# A nanobody against a KwaB-like domain

M118 offers a flexible, greasy side chain in the middle of an otherwise largely polar site. It belongs to the target, a Kiwa anti-phage protein KwaB-like domain-containing protein from Gammaproteobacteria, and shares a helical face with E111, I114, S115 and S119. Nearby runs a loop that includes D132, G133 and N134.

Target sequence: MRSGKGVFFTTHKTRVVKMTDDVLRLNNNFIFAKIGQSYLINNINAFEKELGFDKIIHTKAEQYSSSIESRGLVHNLEKFNKRLKNETHFARKFVKVFKNSAVIEQELSNEEIISFAMSKSFYENKLKLTADGNQFDLNSIQRCSYFLQLLDDEFLKSELTGMNYIARAKDRASS

Starting binder, a 113-residue nanobody: DVQLVESGGGLVQPGGSLRLSCAASESISSFRYLAWYRQGPGEQRELVAVISGSGLGFYADSVKGRFTISRDNAKNMVYLLMSNLRPEDTAVYYCNRVQARPWGQGTQVTVSS

Predicted complex (target, then binder):
């Protein structure tokens, strides 16, 4: 909204202007507008970004990463944490994994997680362990991605076909 | 350098059982993850089973429910008990630490009617 007065809100210091007449004015670039006591949100994703939801996601990802660090599953989380700090999509996925993954929910031990990964050629070829075998060595961007995929429980086998899949999106089915 | 020597292979009929043994030249109590692999004719080597330091076994889908991996740290032995064998289980079987080199000679298992 650019003529007259209205409410315009952004993290880029966009001017807030109150509308002074009964005529609602909208333009193609507005993120939201106030109409009486209601809000019209033109772009939900842009609206959430302007309100700093990305900061909330990064903060939660950092907190959850401390939980991974404390259980000793990973030798050095430096690269993983750098990705969580710098890449919103990676941080958002990690937060979802920590809240929703059966791997986290069932509190699988480090030994169970590592043994599963090493029992699958897909993960054995893409993830490395430390020399003592106790921890993942996440010394690359690609290993960080595969580790997150492992925690997301993405390696699935179809009961109908016996085929193995990497399932990036899934809903739990009730029994 | 730890040497791992496989034995116990042989010719067996479909539905039969066989136990493979893997003898280590040194103590295996410090090895967290030990595994059996196999390589069929013209095939790439594939994982069969992994056993953790605490004795938890994990299995490839093709052998789950039929094969059992175990370890005896006192005897420095790793075992693979194979039951209900099928012709597609025919392969050279190898024992090693997970993600380690070199490979041993392996032991041949042939399942033939």
């Amino acid at each position: 909204m650019r003529s007259g007065k209205g409410v315009f809100f952004t993290t880029h210091k966009t001017r807030v202007v109150k509308m002074t007449d009964d005529v609602l004015r909208l333009n193609n670039n507005f993120i939201f507008a106030k109409i009486g006591q209601s809000y019209l949100i033109n772009n939900i994703n842009a609206f959430e970004k302007e309100l700093g939801f990305d900061k909330i996601i990064h903060t939660k990802a950092e907190q959850y990463s401390s939980s991974i660090e404390s259980r000793g599953l990973v030798h050095n989380l430096e690269k993983f944490n750098k990705r969580l700090k710098n890449e919103t999509h990676f941080a958002r996925k990690f937060v979802k994994v920590f809240k929703n993954s059966a791997v986290i929910e069932q509190e699988l031990s480090n030994e169970e997680i590592i043994s599963f990964a090493m029992s699958k050629s897909f993960y054995e070829n893409k993830l490395k362990l430390t020399a003592d075998g106790n921890q993942f060595d996440l010394n690359s961007i690609q290993r960080c991605s595969y580790f997150l995929q492992l925690l997301d429980d993405e390696f699935l086998k179809s009961e109908l076909t016996g085929m193995n899949y990497i399932a990036r999106a899934k809903d739990r089915a009730s029994s | 350098d730890v040497q791992l020597v496989e034995s116990g292979g042989g010719l067996v009929q479909p539905g039969g059982s066989l136990r493979l043994s893997c003898a280590a030249s040194e103590s295996i109590s410090s090895f967290r993850y030990l595994a059996w692999y196999r390589q069929g004719p013209g095939e790439q080597r594939e994982l069969v089973a992994v056993i953790s330091g605490s004795g938890l076994g994990f299995y490839a889908d093709s052998v789950k429910g039929r094969f059992t991996i175990s370890r005896d740290n006192a005897k420095n032995m790793v075992y693979l008990l194979m039951s209900n064998l099928r012709p597609e289980d025919t392969a050279v079987y190898y024992c090693n630490r997970v993600q380690a080199r070199p490979w041993g000679q392996g032991t041949q298992v042939t399942v033939s009617s």

All structures and binding changes here are computed, not measured. Numbering is sequential along each chain and follows no antibody scheme; residues mentioned with numbers above 100 are the target's, and the rest are the binder's. Each mutant is made from, and compared with, the working design, meaning the best so far.

## The helical face and M118

How would you rate Y33->L in CDR1 together with S52->G in CDR2? Beneficial, by the prediction. Y33 spreads over E111, I114, S115 and G133, whereas leucine rests only on the hydrophobic I114. Glycine gives up the serine's hydrogen bond to E111. Smaller side chains may let the loops settle more comfortably, but the lost contacts do not explain the gain, and neither substitution is tested alone. Both enter the working design.

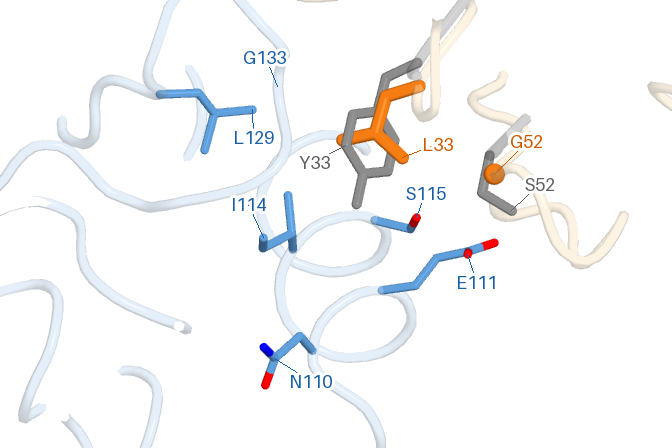
Y33->L and S52->G near target E111, I114 and S115, with old side chains gray, new ones orange and target residues blue. Each close-up shows one of several predicted models, with close polar atoms joined by dashes; the text counts only contacts that most of the models share.

With F58->Y in CDR2 and V98->P in CDR3, does the binder become less sticky? No, it is predicted to be about equally sticky. Tyrosine lies against S115, F116 and S119 just as phenylalanine does, and proline takes over valine's contact with M118. Each preserves the general character of the old side chain, aromatic at 58 and compactly nonpolar at 98. Neither is kept.

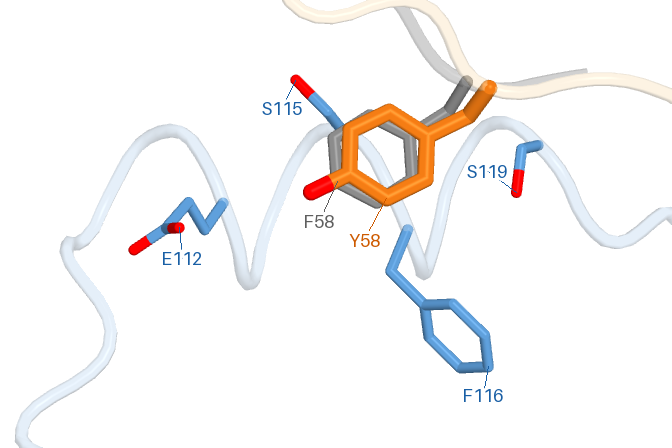
F58->Y beside target S115, F116 and S119.

Is V98->T with Q99->F, both in CDR3, harmful or helpful? Very harmful, according to the model, which can no longer place the binder reliably. In the working design, Q99 touches M118 and K128 and hydrogen-bonds to the backbone of E124, L127 and L129. A phenyl ring cannot make those bonds, and threonine brings a hydroxyl to the spot where valine meets M118. Either could be responsible, and both are dropped.

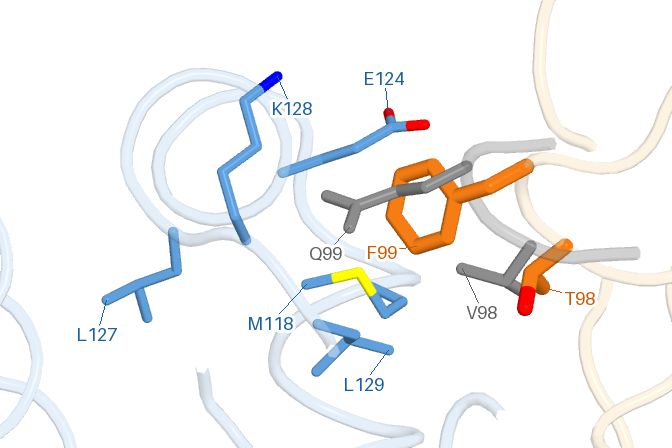
V98->T and Q99->F near target M118, E124, L127, K128 and L129.

True or false: would V50->I in CDR2 boost affinity? True, predicted affinity goes up. Isoleucine touches the same residues as valine, M118 and S119. Its extra carbon probably fills the space against the helix more snugly while keeping it nonpolar. This substitution stands alone, so it earns the credit and joins the working design.

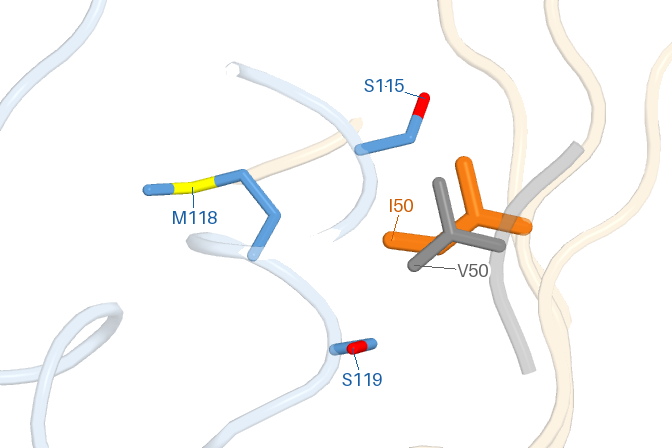
V50->I facing target S115, M118 and S119.

In what direction, if any, would F58->Y with V98->Y move binding? Sharply downward in the prediction, with no dependable bound arrangement. F58 ordinarily covers E112, S115 and F116, while V98 sits on M118. Because tyrosine at 58 was tolerated in an earlier pair, suspicion falls on position 98, where a large ring may not fit the space that suits valine or proline. The working design is unchanged.

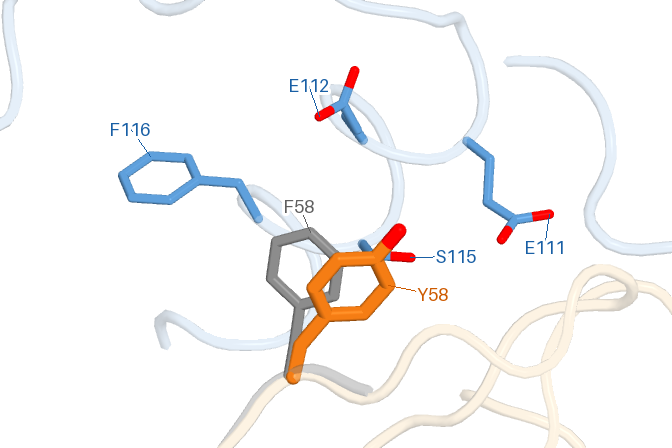
F58->Y near target E112, S115 and F116, with the mutant overlaid on the earlier design's pose.

How does L33->Y combined with F58->N rate? Roughly neutral, as modelled. The restored tyrosine reaches E111 and G133 as well as I114, while asparagine retains only S115 of the ring's partners. Elsewhere, binder L56 meets E111, L47 leaves S119, and target K120 finds both a salt bridge with D61 and a like charge in K64. The two substitutions could be individually harmless or could cancel out. The pair is not adopted.

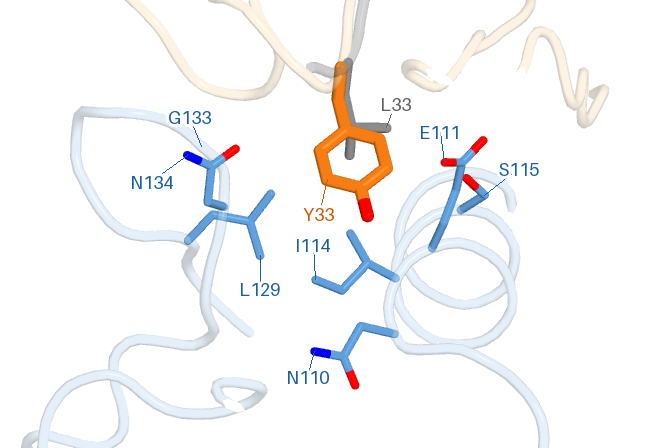
L33->Y near target E111, I114 and G133.

Does the binder lose stickiness with S54->E in CDR2 and V98->N? Yes, it is expected to be far less sticky, and no convincing complex emerges. S54 holds E111 through both its backbone and its side chain, so glutamate would replace a hydrogen-bond donor with a repelling charge. Asparagine, meanwhile, sets a polar amide against M118. Both are plausible causes, and neither is carried forward.

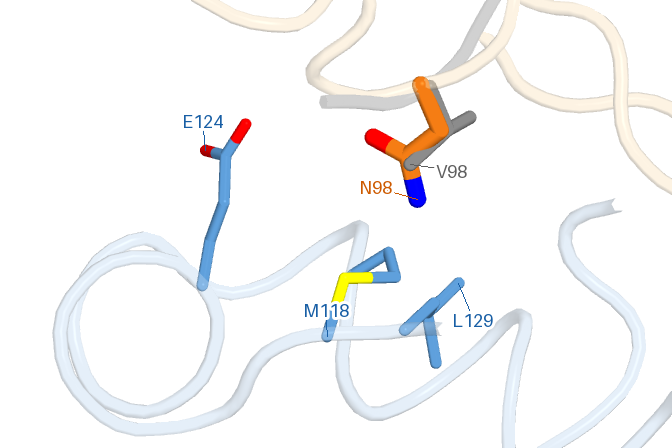
V98->N near target M118, E124 and L129.

## The N134 loop and the edge of the helix

Would R32->K in CDR1 with L56->F in CDR2 help or harm? Neither, to judge by the prediction. Lysine stays against N134 and adds a backbone hydrogen bond to it, and phenylalanine extends leucine's contact with E112 to E111. Among other shifts, however, I50 slides from M118 and S119 to S115, and S54 loses its backbone bond to E111. Gains and losses seem to balance, and the working design stands.

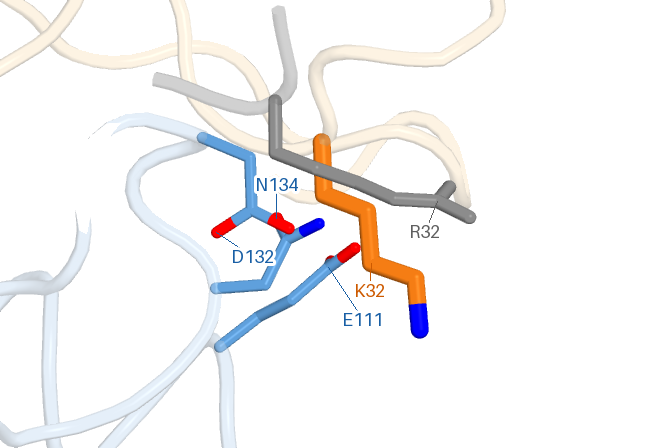
R32->K near target E111, D132 and N134.

Is it true that R32->G with G53->R in CDR2 would raise affinity? It is, computed affinity rises. Arginine at 32 leans on N134, whereas glycine forms a backbone-to-backbone hydrogen bond with D132. Binder S30 gains a backbone bond to N134 and L33 reaches S115 and M118, although F58 leaves E112. R53 keeps the backbone bond to E111 without forming a salt bridge. Losing the side chain at 32 plausibly lets CDR1 draw closer, but the credit belongs to the pair, and both are kept.

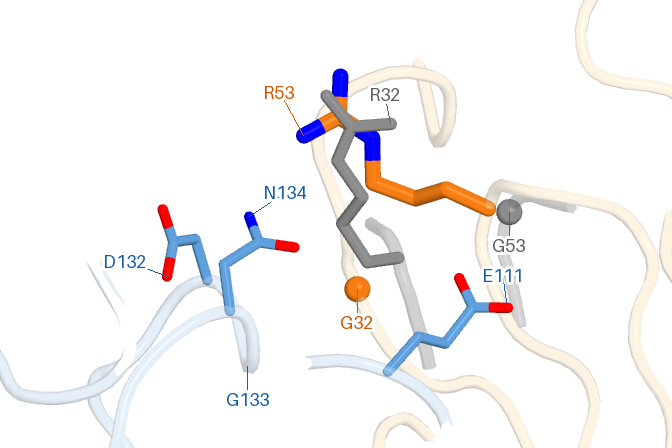
R32->G and G53->R near target E111, D132, G133 and N134.

Which way, if at all, does F31->I in CDR1 with F58->N shift binding? Upward, the model predicts. Position 31 only grazes the target loop before and after. At 58, a ring lying on S115 and F116 gives way to an amide that hydrogen-bonds to S115 and touches S119, and L56 picks up E111. A small polar residue seems suited to these serines. F58->N made no such bond in its earlier, neutral pairing, so context may matter, and I31 may contribute too. Both join the working design.

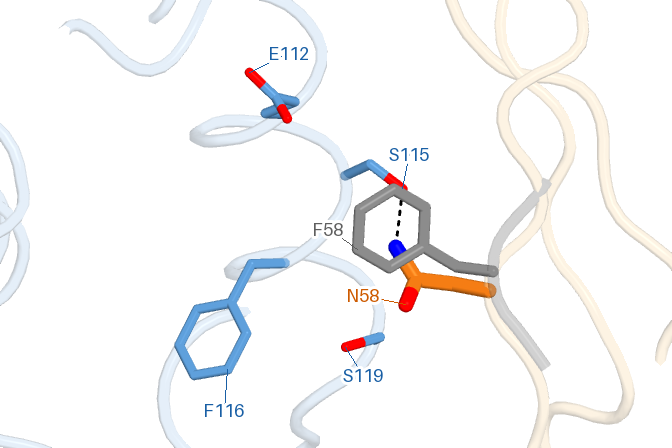
F58->N beside target S115, F116 and S119.

## CDR2, CDR3 and their CDR1 neighbors

What rating does I50->T with R53->S deserve? Strongly harmful, by the calculation. Threonine hydrogen-bonds to S115 but abandons isoleucine's contacts with M118 and S119, and N58 also slips off S119. Serine at 53 keeps the backbone bond to E111 and adds one from its side chain. The new polar bonds apparently cannot make up for the lost nonpolar packing, although the arginine's removal may also count. Both are discarded.

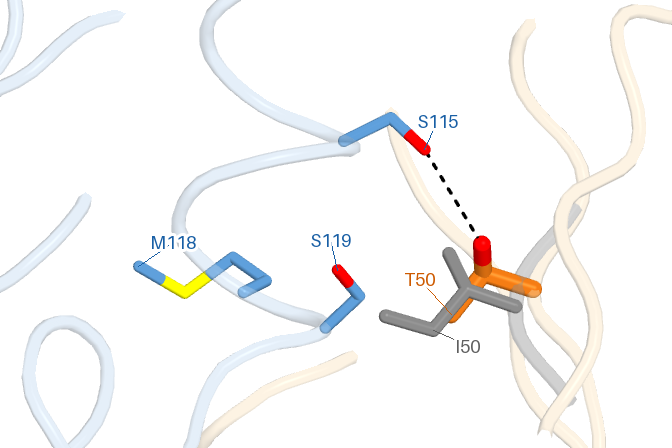
I50->T facing target S115, M118 and S119.

With I31->R and Q99->L, does the binder grip less well? Yes, far less well in the prediction, which yields no trustworthy docking. I31 merely brushes D132, so little direct contact is at stake there. Leucine is close to glutamine in size but has no amide to bond with the backbone of E124, L127 and L129. That makes position 99 the likelier culprit, and the mutant is set aside.

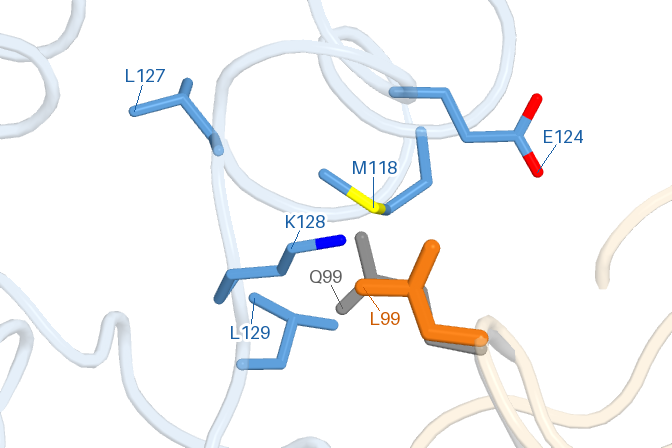
Q99->L near target M118, E124, L127, K128 and L129.

Is G32->H with L56->R helpful or harmful? Markedly harmful, as computed. Histidine touches E111 and hydrogen-bonds to N134 and the G133 backbone, while arginine trades leucine's contact with E111 for a salt bridge to E112. Yet the backbone bond from 32 to D132 disappears, S30 lets go of N134, and L33 loses S115 and M118. These are the contacts that arrived with G32, suggesting that a side chain here props CDR1 away. Neither substitution is kept.

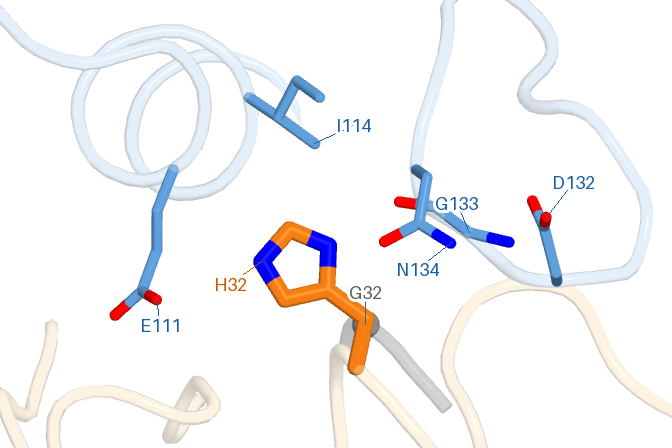
G32->H near target E111, D132, G133 and N134.

True or false: would I50->V with G55->Y in CDR2 strengthen binding? False; predicted affinity falls steeply. Valine no longer rests on M118 and only skims S115 and S119. Tyrosine, like glycine, hardly reaches E111. Binder L56 also loses E111, and R97 loses its hydrogen bond to the A131 backbone. This agrees with the earlier preference for isoleucine, though replacing a flexible glycine may strain CDR2 as well. The working design stays as it is.

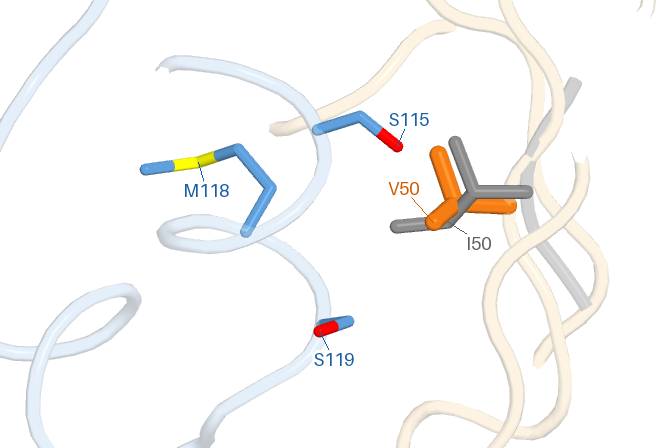
I50->V facing target S115, M118 and S119.

Where, if anywhere, would L33->Y with N58->F take binding? A long way down, according to the model. Tyrosine keeps I114 but exchanges S115 and M118 for E111 and G133. Phenylalanine touches S115 without being able to hydrogen-bond to it, and misses S119. The S30 bond to N134 and the L56 contact with E112 also go. The two starting rings appear to fit poorly in the remodelled interface, and neither returns.

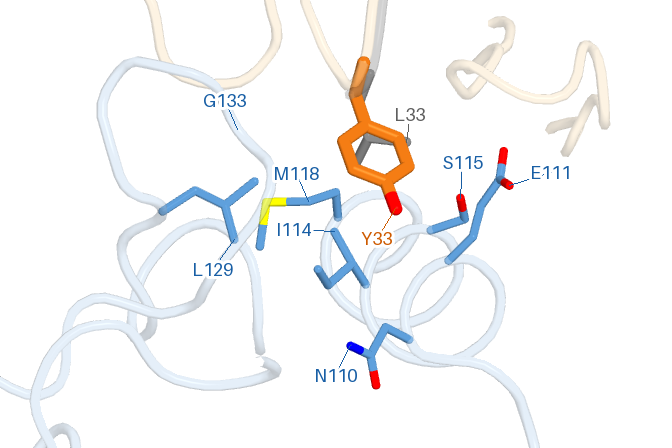
L33->Y near target E111, I114, M118 and G133.

How would you rate L33->Q with N58->Y? Harmful, in the prediction. Glutamine stays on I114 and S115 and hydrogen-bonds to the serine, but does not contact M118. Tyrosine touches S115 while giving up asparagine's hydrogen bond and its S119 contact, and L56 loses E111. S115 thus still has a polar partner, but perhaps at the cost of nonpolar cover for M118. The pair is left out.

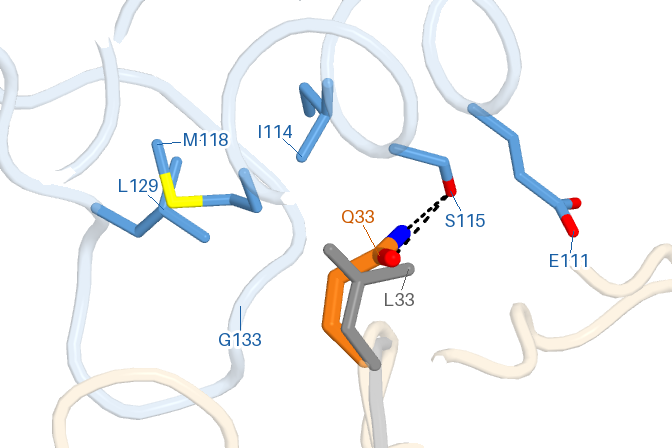
L33->Q near target I114, S115 and M118.

Do N58->L and Q99->W make the binder less sticky? Yes, much less by the prediction, and its position on the target becomes uncertain. Leucine cannot reproduce the N58 hydrogen bond to S115. Tryptophan is bulky and unlikely to match the glutamine amide's bonds to the target backbone. The effects cannot be separated, though every mutant lacking Q99 has fared this way. Neither is retained.

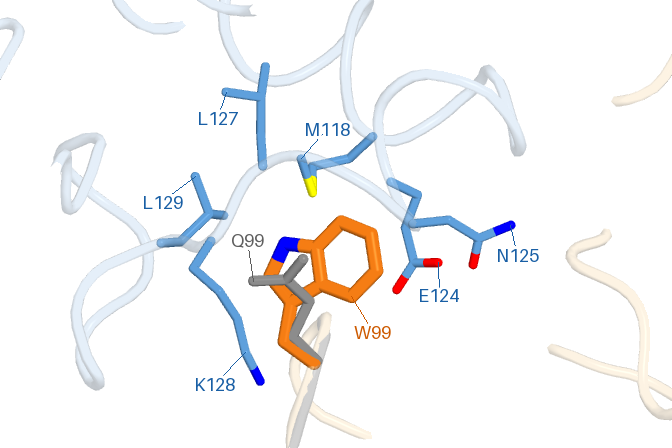
Q99->W near target M118, E124, L127 and L129, with the mutant overlaid on the earlier design's pose.

Does S30->M with G32->S, both in CDR1, harm or help? It does great harm, as modelled. Methionine finds no stable partner, and the backbone bond from 30 to N134 is lost. Serine hydrogen-bonds to N134 and the G133 backbone but gives up D132, much as histidine did, and L56 leaves E111. Even a small side chain at 32 may disturb the backbone pairing, though M30 could share the blame. Both are dropped.

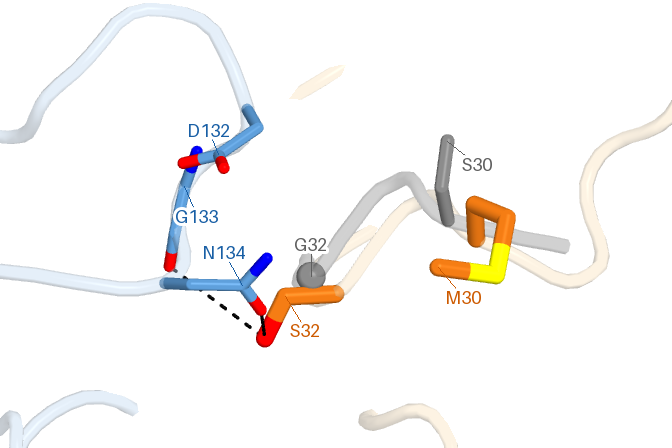
S30->M and G32->S near target D132, G133 and N134.

## What the target wants

The best design overall carries F31->I, R32->G, Y33->L, V50->I, S52->G, G53->R and F58->N. It is predicted to bind far better than the starting nanobody, with a confidently modelled interface.

Its sequence: DVQLVESGGGLVQPGGSLRLSCAASESISSIGLLAWYRQGPGEQRELVAIIGRSGLGNYADSVKGRFTISRDNAKNMVYLLMSNLRPEDTAVYYCNRVQARPWGQGTQVTVSS

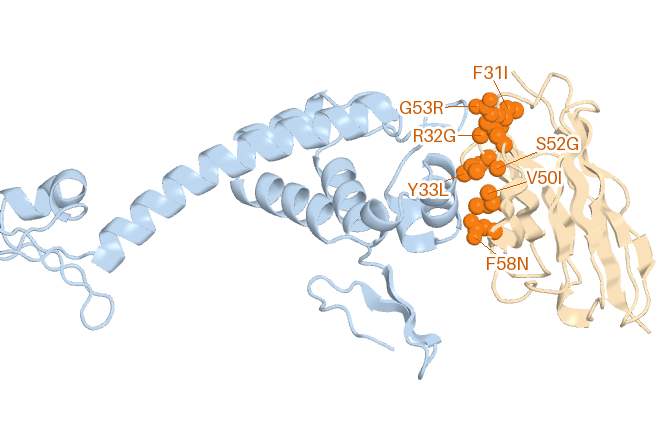
The final complex, with the target pale blue, the binder pale orange and side chains that differ from the start as orange spheres.

The predictions favor moderately sized nonpolar side chains around target M118: leucine at binder position 33, isoleucine at 50 and valine at 98, where proline also seems tolerated. Only I50 is supported by a substitution made alone; the other preferences are inferred from pairs.

Around that center, they favor well-placed hydrogen bonds. Q99 ties down the target backbone at E124, L127 and L129, and N58 pairs with S115. S54 and the backbone of R53 hold E111. Glycine at 32 appears to let the CDR1 backbone meet D132 and, through S30, N134.

The predictions argue against replacing Q99, putting polar residues at 50 or 98 or a large ring at 98, and placing an acid opposite E111. Once CDR1 sits close, they also disfavor a side chain at 32 and the return of rings to 33 and 58 together. An added hydrogen bond or salt bridge tends not to pay when it comes with lost M118 packing or lost backbone pairing.